Engineer: The target is UPF0102 protein GCM10007877_21000, from Gammaproteobacteria. The site spans helices, strands and loops in its C-terminal half, and the binder is an antibody Fv.

Target sequence: MFPPFKPSKPQKPSHPSPSKASNSSPSSSGQLAEQAAKVHLESQGLQWVNSNYRCKMGEIDLIMLDGNTLVFVEVRLRKRNHFATALESITPRKQQKIIKAAHRFLSQHPHFQHHNCRFDVIGMDYTSNKPCNIEWITSAFDAY

Starting heavy chain (HC) and light chain (LC): VH: QITLKESGPTLVKPTQTLTLTCTVSGFSLTGAAVHWIRQPPGKALEWLGVIWSAGRKEYNAAFMSRLTITKDNSKNQVVLTMNNMDPVDTATYYCARGPKLITMFAYWGQGTLVTVSS VL: DIQMTQSPSSLSASVGDRVTITCKASQDIDDNLAWYQQKPGKAPKLLIYDATNRITGVPDRFSGSGYGTDFTFTISSLQPEDIATYFCQQNDSITITFGQGTKLEIK

Predicted complex (target, then binder):
């Protein structure tokens, strides 16, 4: 399975040398999936805030604004022949890590403390080097 | 300011259906999940289920065959329906939610004792 | 379901004593554990979330520790108003489960 790709900057230890990874690396598919998700959400009127936010507790693939709502987005690249929705592929433990990272993000960005928050999931397939079959689940899970 | 309050019958006969309403204030049901939890007298809390902000539901498998949770966002009401009540279902029933971005129960209703007896 | 086993089931202590209650999960739950205080006739009150974090307004004498399967709740200096039953709770799985409780009394 494919890790998401990122706009790279402070890549942490599991990524020892991004330029040296083999060209078949799942990170390339993940970066394309995250970029496709960002573009899709922007086309729906959401504003980009941050990508690949990381903290000790977890990470968040995309952070977007939908009006006065901060939207924390998990991007999932589905495997072939997987019938589950993108939400069903996210374990409760993974959900907890995303929520904890969101809580950390708010503590570091007090300008957003009065915004509503929600957690969305975007699932997609990746065939022929191209993301397709985008599934956007708004308010896929809650923290409260 | 955030409040939840349970209401409904306090006495139910065996085999009857229990319907409890949780009325919420100080937040929107479109922005938070609400859980139902019960406590038999002198015993541990038992989680019954949740209705998420978007309306998806999850139930404890032990109760799922006779349990329904619904809500009306415009009325600020979450409704628990439990069929085929039995004396072992005698308990205090609570609705509850967590604080912002914390998945634990900081806000509880006062609870309502439901007694199931002939 | 994840079982939460609490020890002891009841405890008697004097004002000023250090009180320790343990909670053991049947499988690894990371730090996805809460501690509650419940007084007779009242709803539970959340004290500790994510194993170690105090809710705002909870006195410093209450603390939690642990990760994985073994968790500890401590009252560093027992006060008369701390008479209550204390519960742990996990939320690592979809089905939330609670410990059976520890009834704390003052000698």

Analyst: All structures and binding effects here come from computation, not measurement. Numbering is sequential along each chain, and each variant is compared with the baseline, the best design so far.

Engineer: Claim: N to D at LC position 91 makes a better binder. Agree or disagree?

Analyst: Disagree; it is predicted to bind worse. The aspartate keeps asparagine's backbone hydrogen bond to target Q96 and adds a side-chain bond, so the contacts don't explain the decline. The new charge may be costly here.

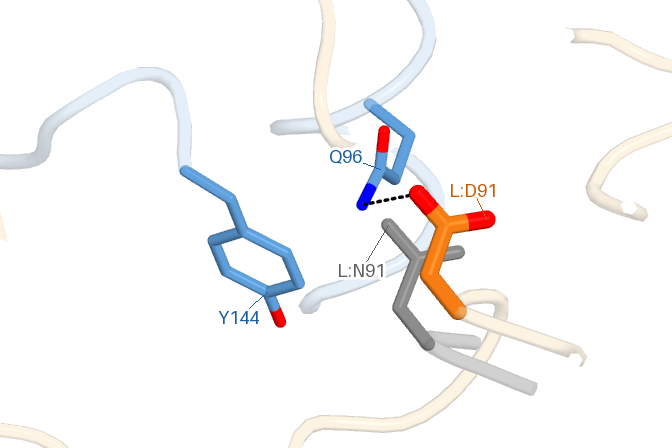
N to D at LC position 91, with the old side chain gray, the new one orange, and target Q96 and Y144 blue. The close-ups each come from a single predicted structure, whose polar contacts are dashed; the text goes by what most predictions agree on, which may be fewer bonds.

Engineer: Does R to Q at HC position 56 undermine what the baseline does well?

Analyst: Yes, predicted binding falls sharply. Arginine rests against target L87 and hydrogen-bonds to the backbone of target A140. Glutamine holds no lasting contact, probably because it lacks the reach.

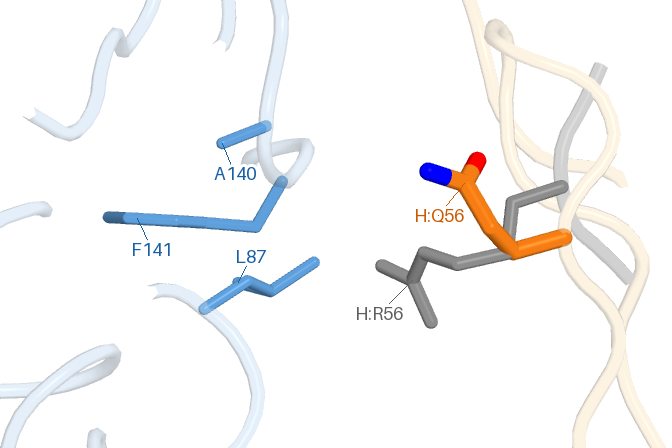
R to Q at HC position 56, with target L87, A140 and F141.

Engineer: Is the variant with I to Q at HC position 102 worse at binding?

Analyst: Yes, it is predicted to be far worse. Isoleucine only grazes target H103, A143 and Y144, and the variant cannot be placed reliably, so contacts explain little. Perhaps isoleucine helps shape its loop, CDR-H3.

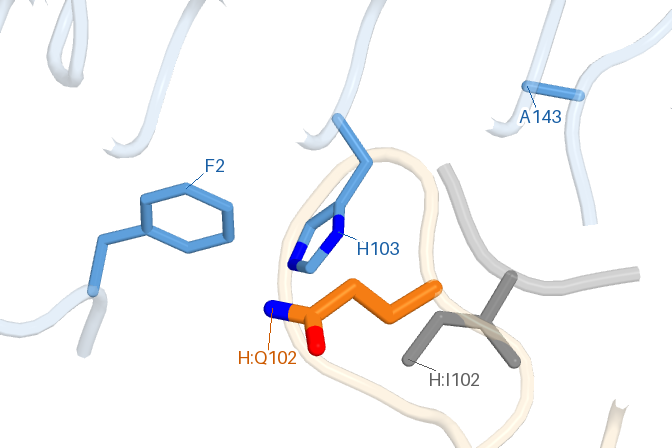
I to Q at HC position 102, with target F2, H103 and A143.

Engineer: Is G to L at HC position 31 likely to reinforce the interaction?

Analyst: Yes, predicted binding improves, and this becomes the baseline. Glycine has no stable contact, whereas leucine lies against target N116, plausibly burying more surface. HC I102 also settles against target H103, while HC A33 and R56 lose their packing with target D142 and L87, respectively.

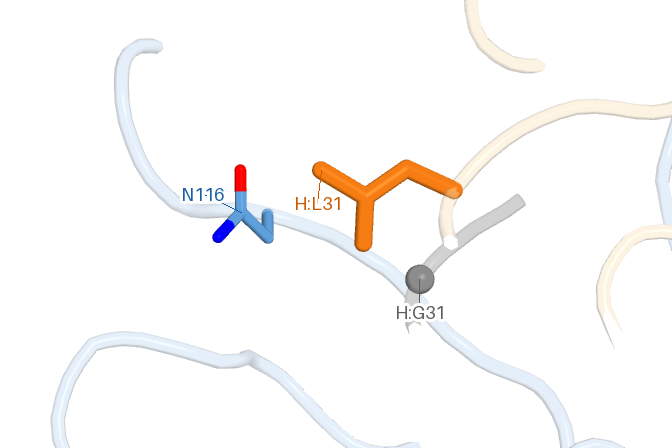
G to L at HC position 31, with target N116.

Engineer: Suppose I claim that N to R at LC position 32 improves binding. Do you agree?

Analyst: I disagree; the prediction is far worse. Asparagine sits against target Q96 and hydrogen-bonds to target K100. With arginine, no dependable binding arrangement emerges. A long, positive side chain probably fits poorly beside that lysine.

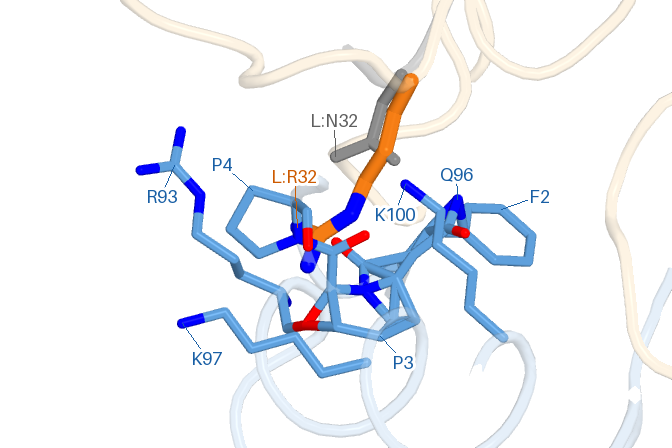
N to R at LC position 32, laid onto the earlier design's pose, with target R93, Q96, K97 and K100.

Engineer: Does L to S at HC position 31 undermine the baseline?

Analyst: Yes, modelled binding is much weaker. Leucine's contact with target N116 disappears, and the small, polar serine offers no steady replacement. Together with glycine's result, that suggests this position needs bulk to reach the target.

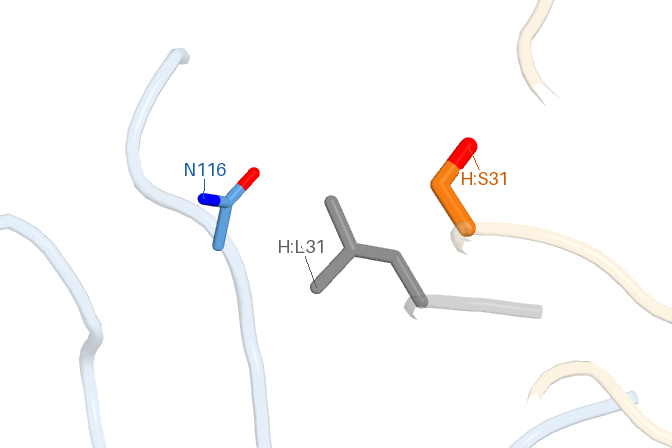
L to S at HC position 31, with target N116.

Engineer: Is binding worse with N to S at LC position 91?

Analyst: No, it is predicted to be about equal, so the baseline keeps asparagine. Serine preserves the backbone hydrogen bond to target Q96 and adds contact with target Y144, without evident benefit.

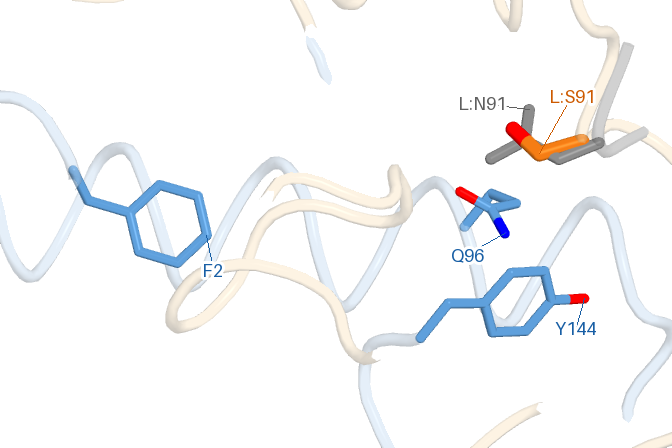
N to S at LC position 91, with target F2, Q96 and Y144.

Engineer: Are T to P at HC position 103 and I to E at LC position 94 together likely to reinforce the interaction?

Analyst: No, they are expected to weaken it. Proline still lies against target Q96, I99 and Y144, but loses threonine's hydrogen bond to Q96 and contact with A143. Glutamate only brushes target P92, whose nonpolar ring isoleucine rests on. Either mutation could be responsible.

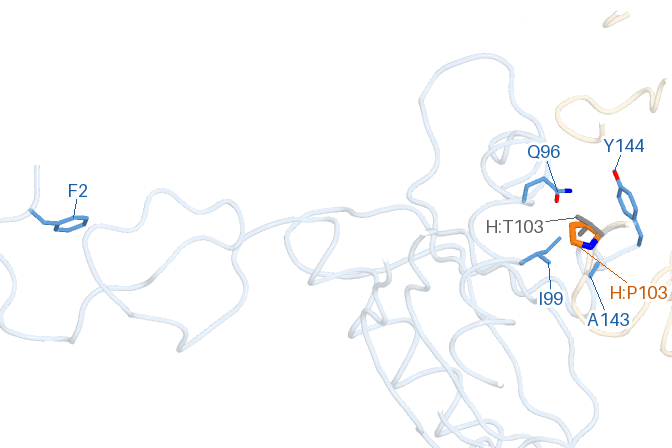
T to P at HC position 103, with target Q96, I99, A143 and Y144.

Engineer: Claim: P to K at HC position 99 with N to M at LC position 91 beats the baseline. Agree or disagree?

Analyst: Agree; predicted binding is better, and both carry forward. Lysine skims target A143 and Y144, where proline has no lasting contact. Methionine grazes target Q96, without the earlier backbone bond.

Elsewhere, HC A33 and R56 regain their packing, and HC R97 meets target Y144 as HC H35 leaves it. HC K100 and T103 stop packing against target C117 and Q96, respectively. The benefit may come from this resettling, and neither mutation can take sole credit.

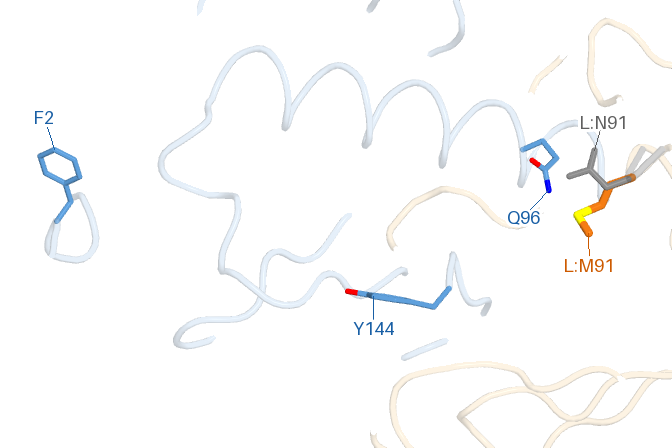
N to M at LC position 91, with target F2, Q96 and Y144.

Engineer: Do L to E at HC position 101 and D to M at LC position 92 undermine this baseline?

Analyst: Yes, the predicted loss is large. Leucine nestles among target A102, H103, L106, C117 and F119, and its backbone hydrogen-bonds to that of target A143. The aspartate forms a salt bridge with target R93. The variant has no trustworthy placement. Putting charge in a largely nonpolar pocket and removing a salt bridge could both hurt.

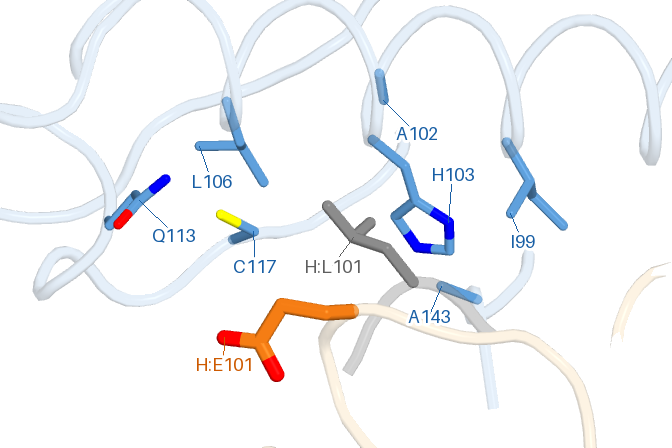
L to E at HC position 101, with target A102, H103, L106, C117 and A143.

Engineer: Is the variant with W to H at HC position 52 a worse binder?

Analyst: No, it is predicted to be better and becomes the baseline. Both rings lie against target D142, but histidine also hydrogen-bonds to it, which likely suits the carboxylate. HC L31 picks up contact with target N116 and Y144, and the backbones of HC A33 and target Y144 form a hydrogen bond. In exchange, HC I102 loses packing with target H103, and HC T103 with target I99 and A143.

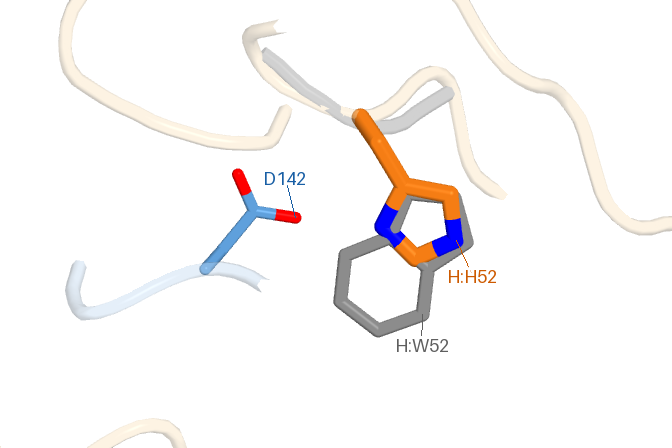
W to H at HC position 52, with target D142.

Engineer: Is the interaction likely to be reinforced by L to N at HC position 101?

Analyst: No, it is computed to be far weaker. Of leucine's pocket contacts, asparagine retains only target H103, and the backbone bond to target A143 goes. HC L31, H52 and K100 lose some packing too. Asparagine seems too short and polar for this pocket.

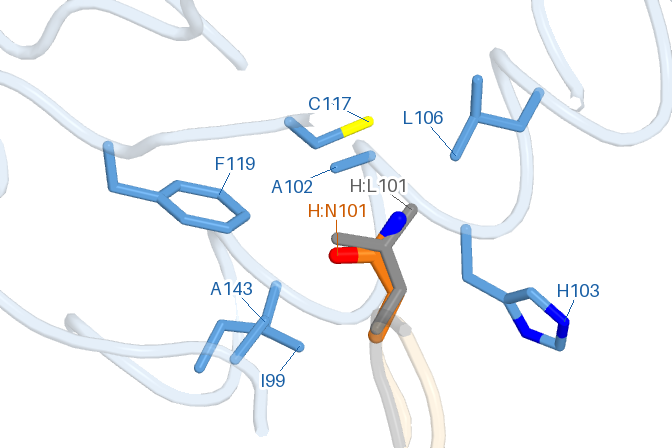
L to N at HC position 101, with target A102, H103, L106, C117 and F119.

Engineer: My claim is that A to L at HC position 33 gives a better binder. Agree?

Analyst: Disagree; modelled binding is worse. Leucine still touches target D142, but alanine's backbone bond to target Y144 is lost. HC L31 and H52 lose packing, although HC I102 and T103 recover some. The extra bulk may push CDR-H1 away from the target's C-terminus.

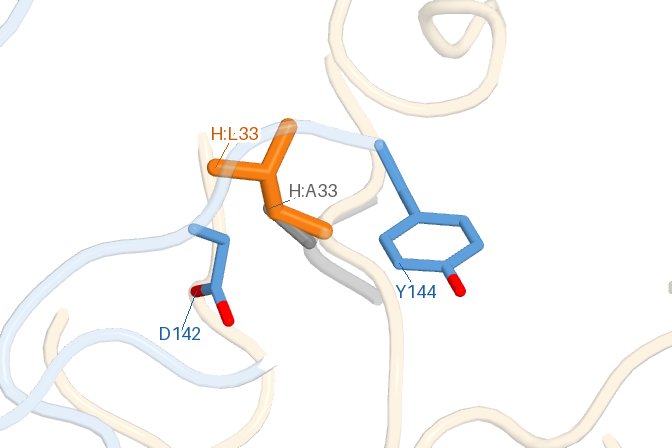
A to L at HC position 33, with target D142 and Y144.

Engineer: Does L to Q at HC position 101 undermine what the baseline does well?

Analyst: Yes, predicted binding drops steeply. Glutamine reaches target H103 and L106 but gives up A102, C117, F119 and the backbone bond to A143. HC L31 and H52 again lose packing. Gaining a salt bridge between LC D50 and target K100, and contact between HC T103 and target A143, does not compensate. Since both amides fare poorly, polarity looks more important than length.

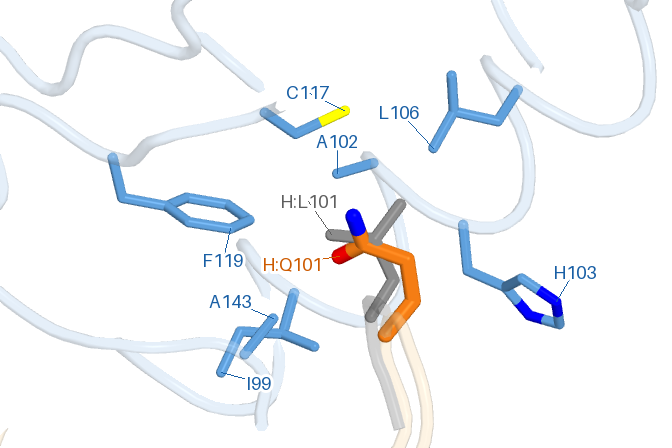
L to Q at HC position 101, with target A102, H103, L106, C117 and F119.

Engineer: Is binding worse with G to N at HC position 98 plus D to T at LC position 28?

Analyst: Yes, far worse in the prediction. Glycine just brushes target Y144, while asparagine lies against target A143 and hydrogen-bonds to its backbone. Threonine keeps aspartate's backbone bond to target R93 but lacks its charge. HC H52 and T103 gain packing, yet HC L31, A32 and A33 all lose their hold on target Y144. Crowding there or the missing charge could be the cause; the pair doesn't separate them.

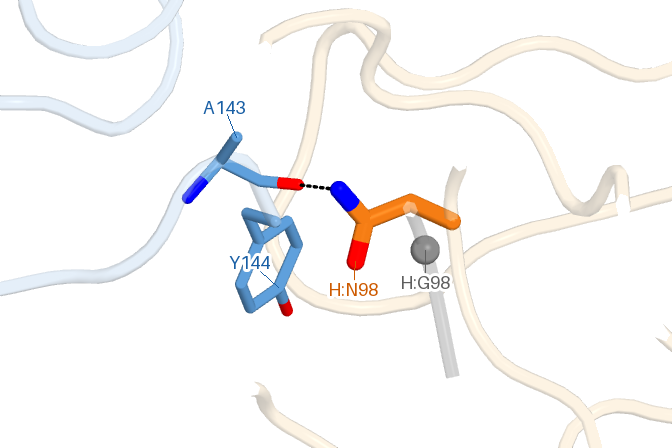
G to N at HC position 98, with target A143 and Y144.

Engineer: Which design is best overall?

Analyst: The one combining G to L at HC position 31, W to H at HC position 52, P to K at HC position 99 and N to M at LC position 91. It is predicted to bind far better than the start, with a confidently modelled interface.

Final sequences: VH: QITLKESGPTLVKPTQTLTLTCTVSGFSLTLAAVHWIRQPPGKALEWLGVIHSAGRKEYNAAFMSRLTITKDNSKNQVVLTMNNMDPVDTATYYCARGKKLITMFAYWGQGTLVTVSS VL: DIQMTQSPSSLSASVGDRVTITCKASQDIDDNLAWYQQKPGKAPKLLIYDATNRITGVPDRFSGSGYGTDFTFTISSLQPEDIATYFCQQMDSITITFGQGTKLEIK

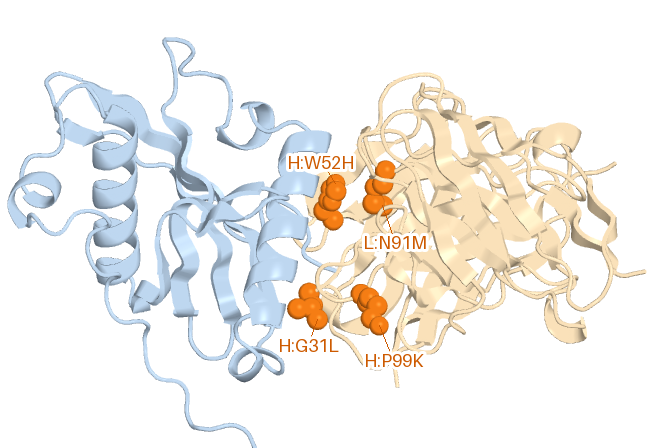
The whole final complex, with the target pale blue, the binder pale orange and side chains that differ from the start as orange spheres.

Engineer: What does this target want from a binder?

Analyst: The predictions favor a nonpolar anchor, HC L101, in the pocket around target L106, C117 and F119, with isoleucine beside it at HC position 102. Along the target's C-terminal stretch, they favor long HC R56 reaching the A140 backbone, hydrogen bonds from HC H52 and S53 to target D142, small HC A33 by target Y144, and bulky HC L31 against target N116.

In the best model, polar HC T103 and LC N32 bond to target Q96 and K100, respectively. LC D30, D31 and D92 pair with the positive target R93 and K100, though no variant isolates those salt bridges.

The predictions argue against polar replacements at HC positions 101 and 102, small residues at HC position 31, bulk at HC position 33, glutamine at HC position 56, arginine at LC position 32 and aspartate at LC position 91.